Q: A phenylalanine on one of the target's strands lies between the contacts made by the binder's two helices. The target is the molybdopterin synthase sulfur carrier subunit, and the binder is a 70-residue minibinder.

Target sequence: MSINVLFFARYSEAVGWDSLEVEGDFATVEDLRKTLAADPGFEVLNETSLMCARNQELCNLDEPLQAGDEVAFFPPVTGG

Starting binder: MKIKKRKMISPESRAEIMYKILERASENYSPEEVMSIAKLFVEDMGGRSDEVYEKYIDILKKFAKKIKKQ

Folding the sequences together gives this model.
């Protein structure tokens, strides 16, 4: 499945891009996060309490994904 | 997993996505939580030095004040 991944604030600075198109098999936002965070340059996504949104709605990491979804990641508001 | 594309998003699209996230969050989250996310987004936009982001920063600040009144 293809997912559009967005980064905001210091996550976009750390990754170096505003967005990615990612191809893979992801059942949930957590599956996507873990897979990306394992790659060099994406380690920032391992932060506890990072924020996410699916299709512009804030969600938990257990949120189910569908092909073509848009997932945004951004830092916790407490500076995590 | 395969990363097919990497890109920078247009200022208009990025700001619009941020605003919609906040608007939808205001339906289910406390004003304090929404304000914290709004501050994060304002800081993100302000660091980009684009005139379009300045416009959206003002819109987000007005939105945050409206939330506080409720």
């Amino acid at each position: 499945m293809s997912i559009n991944v967005l980064f905001f604030a210091r996550y976009s600075e750390a990754v170096g891009w505003d967005s990615l198109e990612v191809e893979g098999d992801f059942a949930t936002v957590e599956d996507l996060r873990k897979t990306l965070a394992a790659d060099p340059g994406f380690e920032v996504l391992n932060e506890t309490s990072l924020m996410c949104a699916r299709n512009q709605e804030l969600c938990n990491l257990d949120e189910p994904l569908q092909a073509g979804d848009e997932v945004a990641f951004f830092p916790p508001v407490t500076g995590g | 997993m395969k990363i097919k594309k990497r890109k920078m998003i247009s200022p208009e699209s990025r700001a619009e996505i941020m605003y919609k996230i906040l608007e939808r969050a205001s339906e289910n989250y406390s004003p304090e939580e929404v304000m914290s996310i709004a501050k994060l987004f304002v800081e993100d936009m302000g660091g980009r030095s684009d005139e379009v982001y300045e416009k959206y920063i003002d819109i987000l600040k007005k939105f945050a004040k409206k939330i506080k009144k409720q």

How do they fit together?

A: That residue is the target's Phe8, touched by the binder's Arg14, Ile17 and Met18 from the first helix and Phe41 from the second. The binder's N-terminal strand also pairs, backbone to backbone, with the target's strand around Glu21 and Glu23. All structures and outcomes here are computed, not measured, with each effect coming from a comparison of how a model rates the predicted interfaces.

Q: Beginning from that working design, what does R6Y do?

A: The variant ranks about the same and is not kept. In the loop after the binder's strand, Arg6 rests against the target's Trp17 and Leu20, and tyrosine does likewise. The positive charge appears dispensable there.

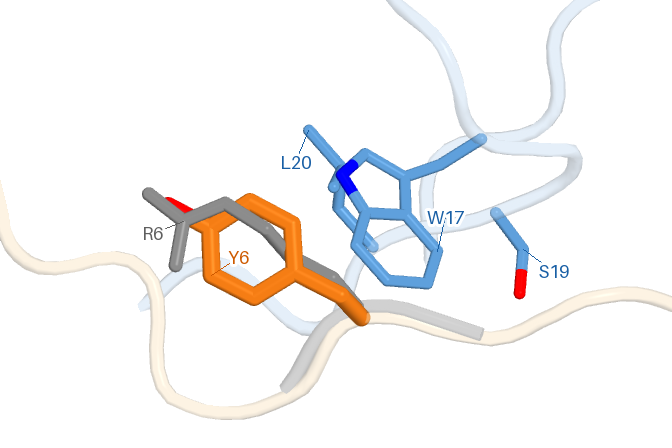
R6Y beside the target's Trp17, Ser19 and Leu20, with the old side chain gray, the new one orange and target residues blue. These views use one predicted model apiece and draw its polar contacts as dashes; the text counts only contacts that most of the models share.

Q: And K2E, in the binder's strand?

A: The ranking hardly moves, so Lys2 stays. Both residues hydrogen bond to the target's Glu23 through the backbone, which probably explains why reversing the charge matters so little.

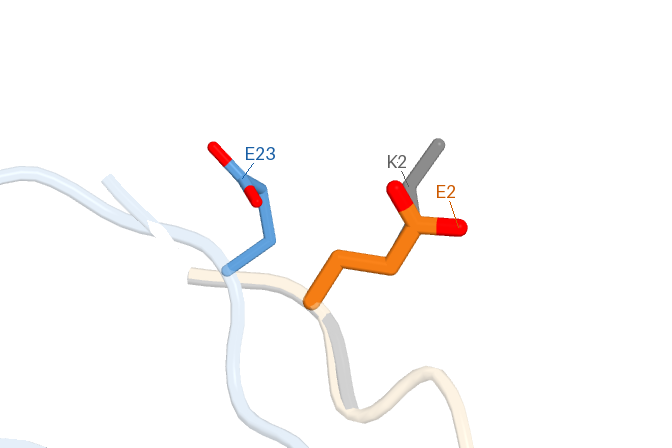
K2E with the target's Glu23.

Q: What about I37L+F41M, in the second helix?

A: By the model, this variant is less likely to bind, and it is dropped. The binder's Ile37 sits against the target's Met51, Leu58 and Val77, whereas leucine only grazes Leu58, Phe74 and Val77. Methionine at 41 loses the contacts with the target's Phe8 and Phe74. The hydrophobic patch seems to need shape as well as greasiness, though the two substitutions cannot be judged separately.

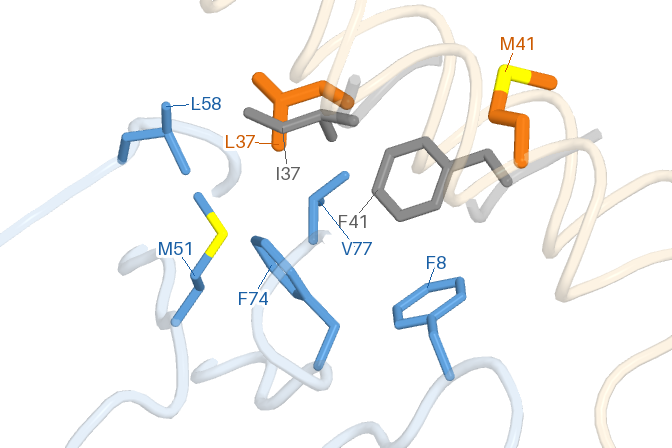
I37L+F41M with the target's Phe8, Met51, Leu58, Phe74 and Val77.

Q: How does K2F fare?

A: It ranks level with the working design, which stands. Phenylalanine keeps the backbone bond to the target's Glu23 and also leans on that residue, with no evident benefit.

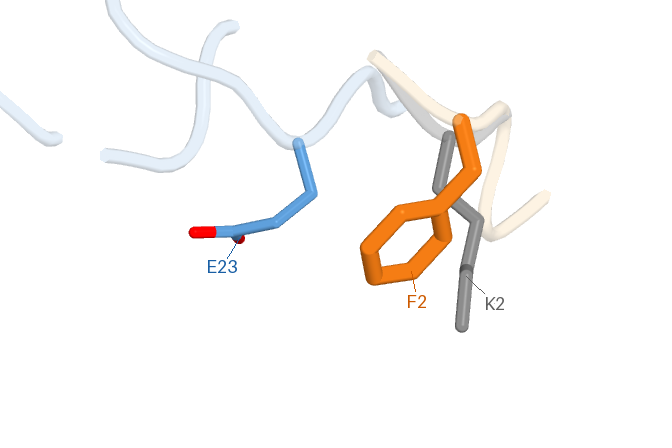
K2F next to the target's Glu23.

Q: What happens with F41Y?

A: It ranks lower, and Phe41 stays. Tyrosine still meets the target's Phe8 but loses Phe74, as does the binder's neighboring Leu40. The binder's Arg48 also loses its salt bridge to the target's Asp18. The added hydroxyl is plausibly hard to fit into this nonpolar cluster.

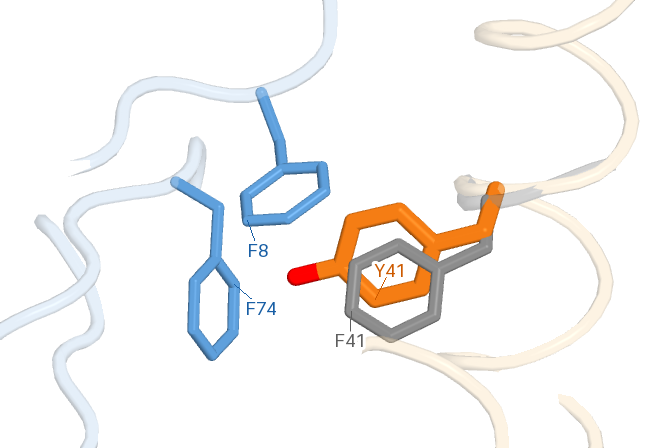
F41Y with the target's Phe8 and Phe74.

Q: And K7R, in the loop after the strand?

A: The model finds it about as likely to bind, so it is not adopted. Arginine retains the backbone bonds that Lys7 makes to the target's Asp18 and Ser19, and adds a hydrogen bond to Ser19. Such a bond may gain little where water is an equally good partner.

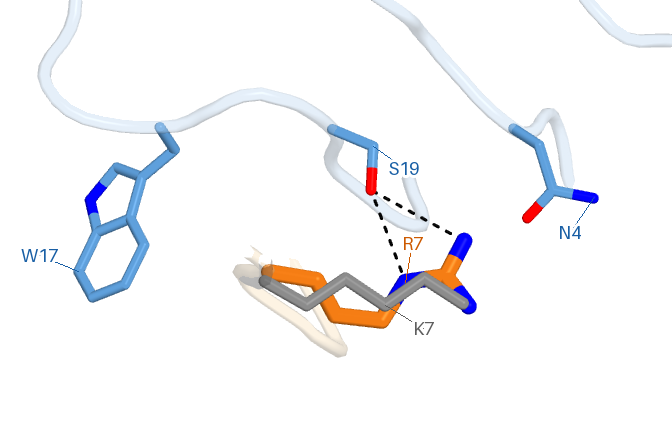
K7R near the target's Asn4, Trp17 and Ser19.

Q: What does M18Q do in the first helix?

A: This variant ranks higher and becomes the working design. Glutamine lies against the target's Phe8, just as methionine does, with a similar length but a polar tip. Elsewhere, the binder's Arg14 gains a hydrogen bond to the target's Ser12, while some packing and the binder's Arg48 salt bridge are lost. These contacts do not clearly explain the gain.

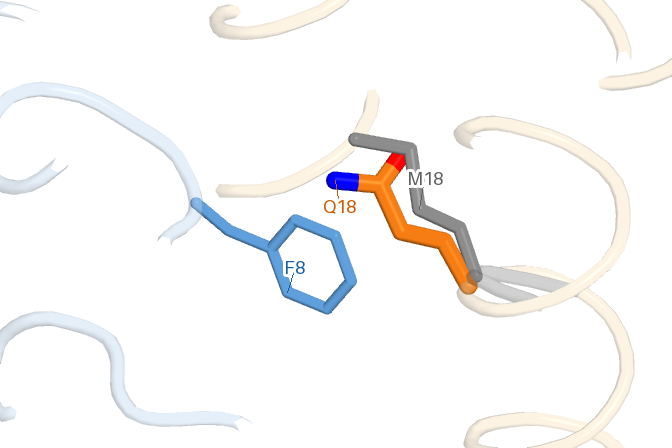
M18Q against the target's Phe8.

Q: With Gln18 in place, what about S36F?

A: The ranking falls, so Ser36 remains. Serine and phenylalanine both touch the target's Val77, but with the ring present, the binder's Ile37 and Leu40 lose their contacts with that valine, although Leu40 picks up Pro75. A bulky residue here may disturb how its neighbors in the second helix settle.

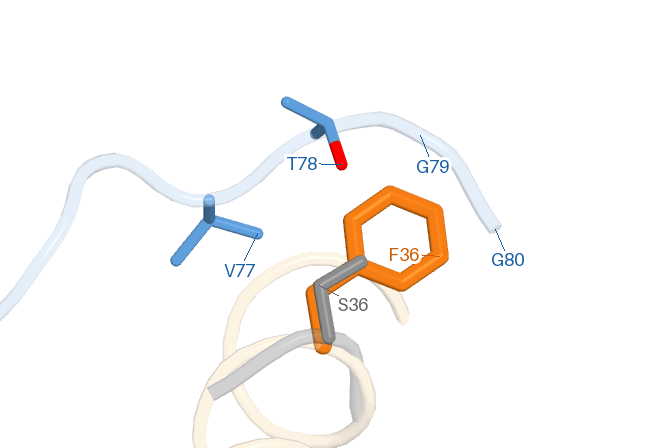
S36F beside the target's Val77, Thr78, Gly79 and Gly80.

Q: And L40G, one turn along?

A: The model makes it less likely to bind, and Leu40 is retained. Leucine covers the target's Ala9, Phe74 and Val77, while glycine merely brushes Val77. The binder's Ser36 and Ile37 lose Val77 too. Removing the side chain presumably leaves a gap, and glycine also tends to destabilize helices.

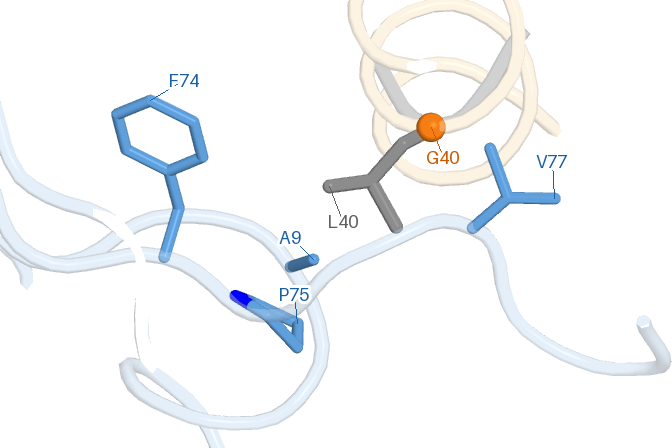
L40G with the target's Ala9, Phe74, Pro75 and Val77.

Q: How does R6W+E32T+S36W compare?

A: It ranks lower and is set aside. Tryptophan at 6 keeps the target's Trp17 and Leu20 and reaches Phe42 as well. Position 32 has no lasting contact either way, and tryptophan at 36 touches Val77 as serine does. The binder's Ile17 loses the target's Phe8. Bulk at 36 is a suspect, given S36F, but this variant does not isolate it.

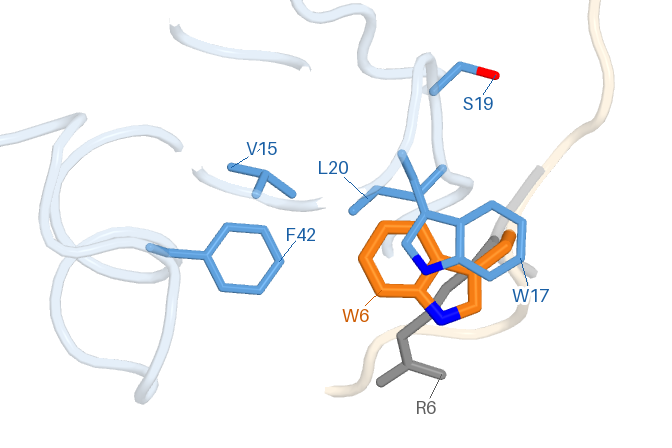
R6W among the target's Val15, Trp17, Ser19, Leu20 and Phe42.

Q: What about R24L, in the first helix?

A: There is no real change in rank, and Arg24 stays. Arginine hydrogen bonds to the backbone of the target's Asn55 and lies along Gln56 and Glu57. Leucine keeps only Gln56, so the other contacts seem to contribute little.

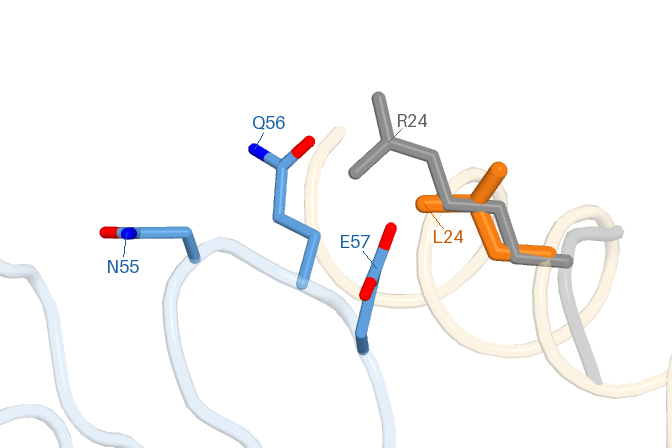
R24L with the target's Asn55, Gln56 and Glu57.

Q: What comes of K2N+K4N+I9Y?

A: By the model it is more likely to bind, and all three substitutions enter the working design. In the binder's loop, Ile9 contacts the target's Asp18, whereas tyrosine lies across Leu6, Ser19 and Glu70 and hydrogen bonds to Glu70. Asparagine at 4 gives up a salt bridge to the target's Glu21 but keeps the backbone bond, and asparagine at 2 only skims Glu23. Tyrosine's mix of ring and hydroxyl suits that partly polar surface, but the credit belongs to the set.

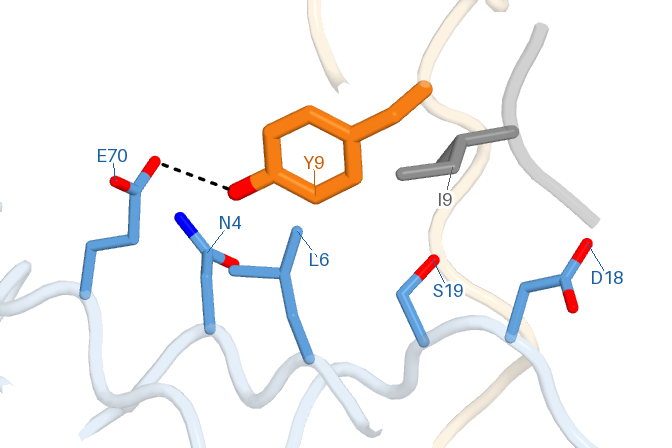
I9Y with the target's Asn4, Leu6, Asp18, Ser19 and Glu70.

Q: On that background, what does F41M+D44N do?

A: It ranks far lower and is discarded. In the working design, the binder's Phe41 meets the target's Phe8 and Phe74, while Asp44 touches Phe8 and Ala9 and hydrogen bonds to the Ala9 backbone. The model cannot place this variant with confidence, so its contacts are unknown. Altering adjacent helical turns may undermine the hold around Phe8.

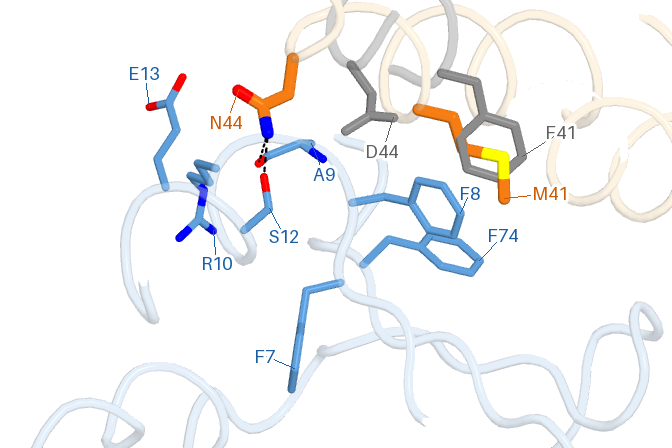
F41M+D44N near the target's Phe7, Phe8, Ala9, Arg10, Ser12, Glu13 and Phe74.

Q: And Y29K+R48M?

A: The predicted chance of binding drops sharply, so neither is kept. Lysine still touches the target's Leu58 from the loop between the helices, though it lacks tyrosine's broad face. Methionine cannot make the salt bridge that Arg48 forms with the target's Asp18 in this working design. That bridge also disappears in the higher-ranking M18Q, so its loss alone is a doubtful explanation.

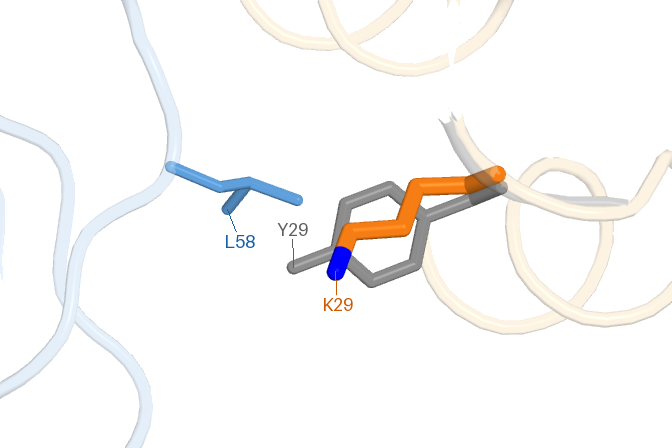
Y29K beside the target's Leu58.

Q: What about R6N+R14L+N28K?

A: The variant ranks lower, and the working design stands. The binder's Arg14 hydrogen bonds to the backbone at the target's Phe7 and Asp18 and lies against Phe8; leucine just touches Asp18. Asparagine at 6 loses the target's Trp17, while lysine at 28 gains a salt bridge to Glu57. Losing arginine's hydrogen bonds is a plausible cause, though not a separately tested one.

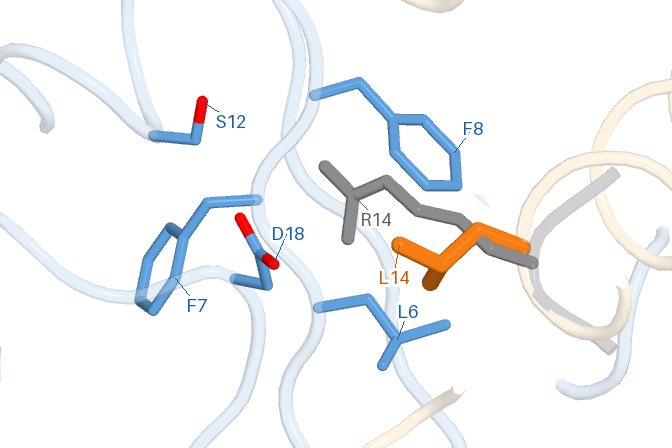
R14L with the target's Leu6, Phe7, Phe8, Ser12 and Asp18.

Q: How does M1N+K7P fare?

A: Its rank is essentially unchanged, and it is not carried forward. The binder's first residue trades packing on the target's Thr35 for a hydrogen bond to Asp39. Proline at 7, which has no backbone NH, loses lysine's backbone pairing with the target's Ser19 and its contact with Asn4. It keeps another hydrogen bond to Ser19 and still touches Leu20 and Glu21, suggesting an adaptable loop.

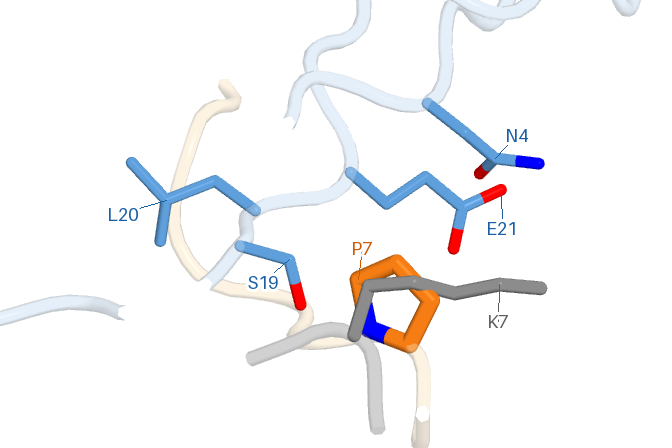
K7P with the target's Asn4, Ser19, Leu20 and Glu21.

Q: What does F41Y do in the current working design?

A: Here it ranks much lower, and Phe41 again stays. Tyrosine makes only glancing contact with the target's Phe8 and Phe74, and the binder's distant Lys7 loses contacts with the target's Ser19 and Leu20. On both backgrounds, the hydroxyl appears to spoil the aromatic fit.

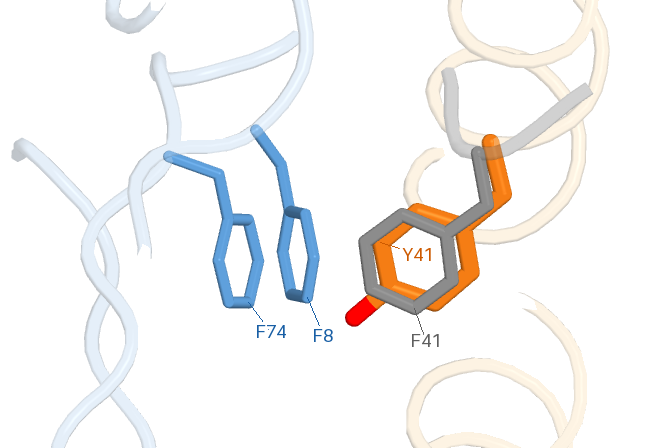
F41Y between the target's Phe8 and Phe74.

Q: And Q18E+S36P?

A: This variant is far less likely to bind, by the model, and is dropped. Position 18 still touches the target's Phe8 and position 36 still touches Val77, so those contacts explain little. A negative charge against an aromatic ring could be costly, as could a proline within the second helix.

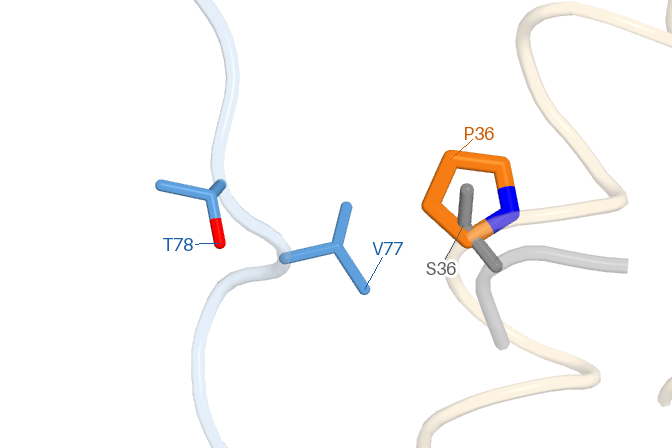
S36P beside the target's Val77 and Thr78.

Q: What about K5P+R6N?

A: It ranks higher and becomes the working design. Proline at 5 gives up lysine's backbone bond to the target's Glu21 and takes over the Trp17 contact from Arg6. Asparagine at 6 hydrogen bonds to the target's Asn4 and Ser19 and rests on Ser19 and Leu20, while the binder's Lys7 loses its bonds to Ser19. The loop seems to shift along the target. Since R6N makes no lasting contact in the earlier combination, its role may depend on the proline.

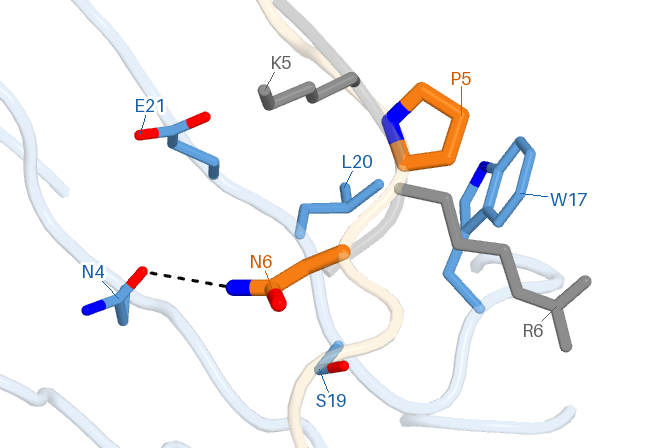
K5P+R6N with the target's Asn4, Trp17, Ser19, Leu20 and Glu21.

Q: Which design is best overall?

A: The one carrying K2N+K4N+K5P+R6N+I9Y+M18Q. It ranks far higher than the start, and its predicted interface is confident.

Final binder: MNINPNKMYSPESRAEIQYKILERASENYSPEEVMSIAKLFVEDMGGRSDEVYEKYIDILKKFAKKIKKQ

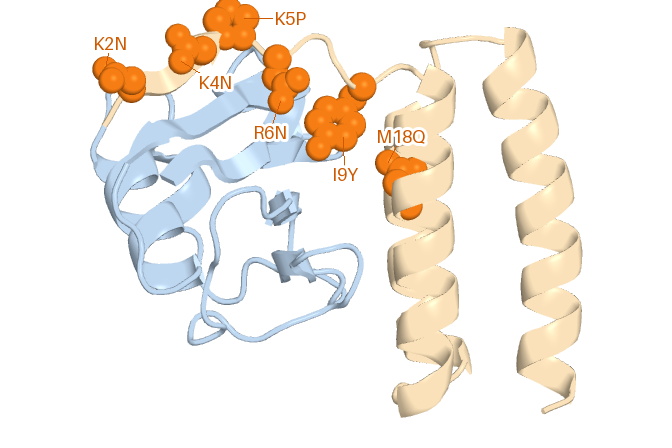
The whole final complex, with the target pale blue, the binder pale orange and side chains that differ from the start as orange spheres.

Q: So what does this target want from a binder?

A: The predictions favor close hydrophobic packing across the target's Phe8, Ala9, Met51, Phe74 and Val77. The best support is for the binder's Phe41 and Leu40, with Ile37 supported only by a paired change. Beside them, the model prefers small Ser36, and neutral, polar Gln18 against the target's Phe8.

Around that core, the binder's Arg14 and Asp44 hydrogen bond to the target's backbone, Arg48 pairs with its Asp18, and Tyr29 covers its Leu58. Variants replacing these rank lower, though always with other substitutions present.

Along the target's strand, backbone pairing seems to matter more than charge. The favored combinations bring Tyr9 to the target's Glu70, Pro5 to its Trp17, and Asn6 to its Asn4 and Ser19. Binder positions 2, 7 and 24 look tolerant.

The predictions argue against tyrosine at 41, glycine at 40 and bulky rings at 36, and, less directly, against methionine at 41, proline at 36 and a negative charge at 18.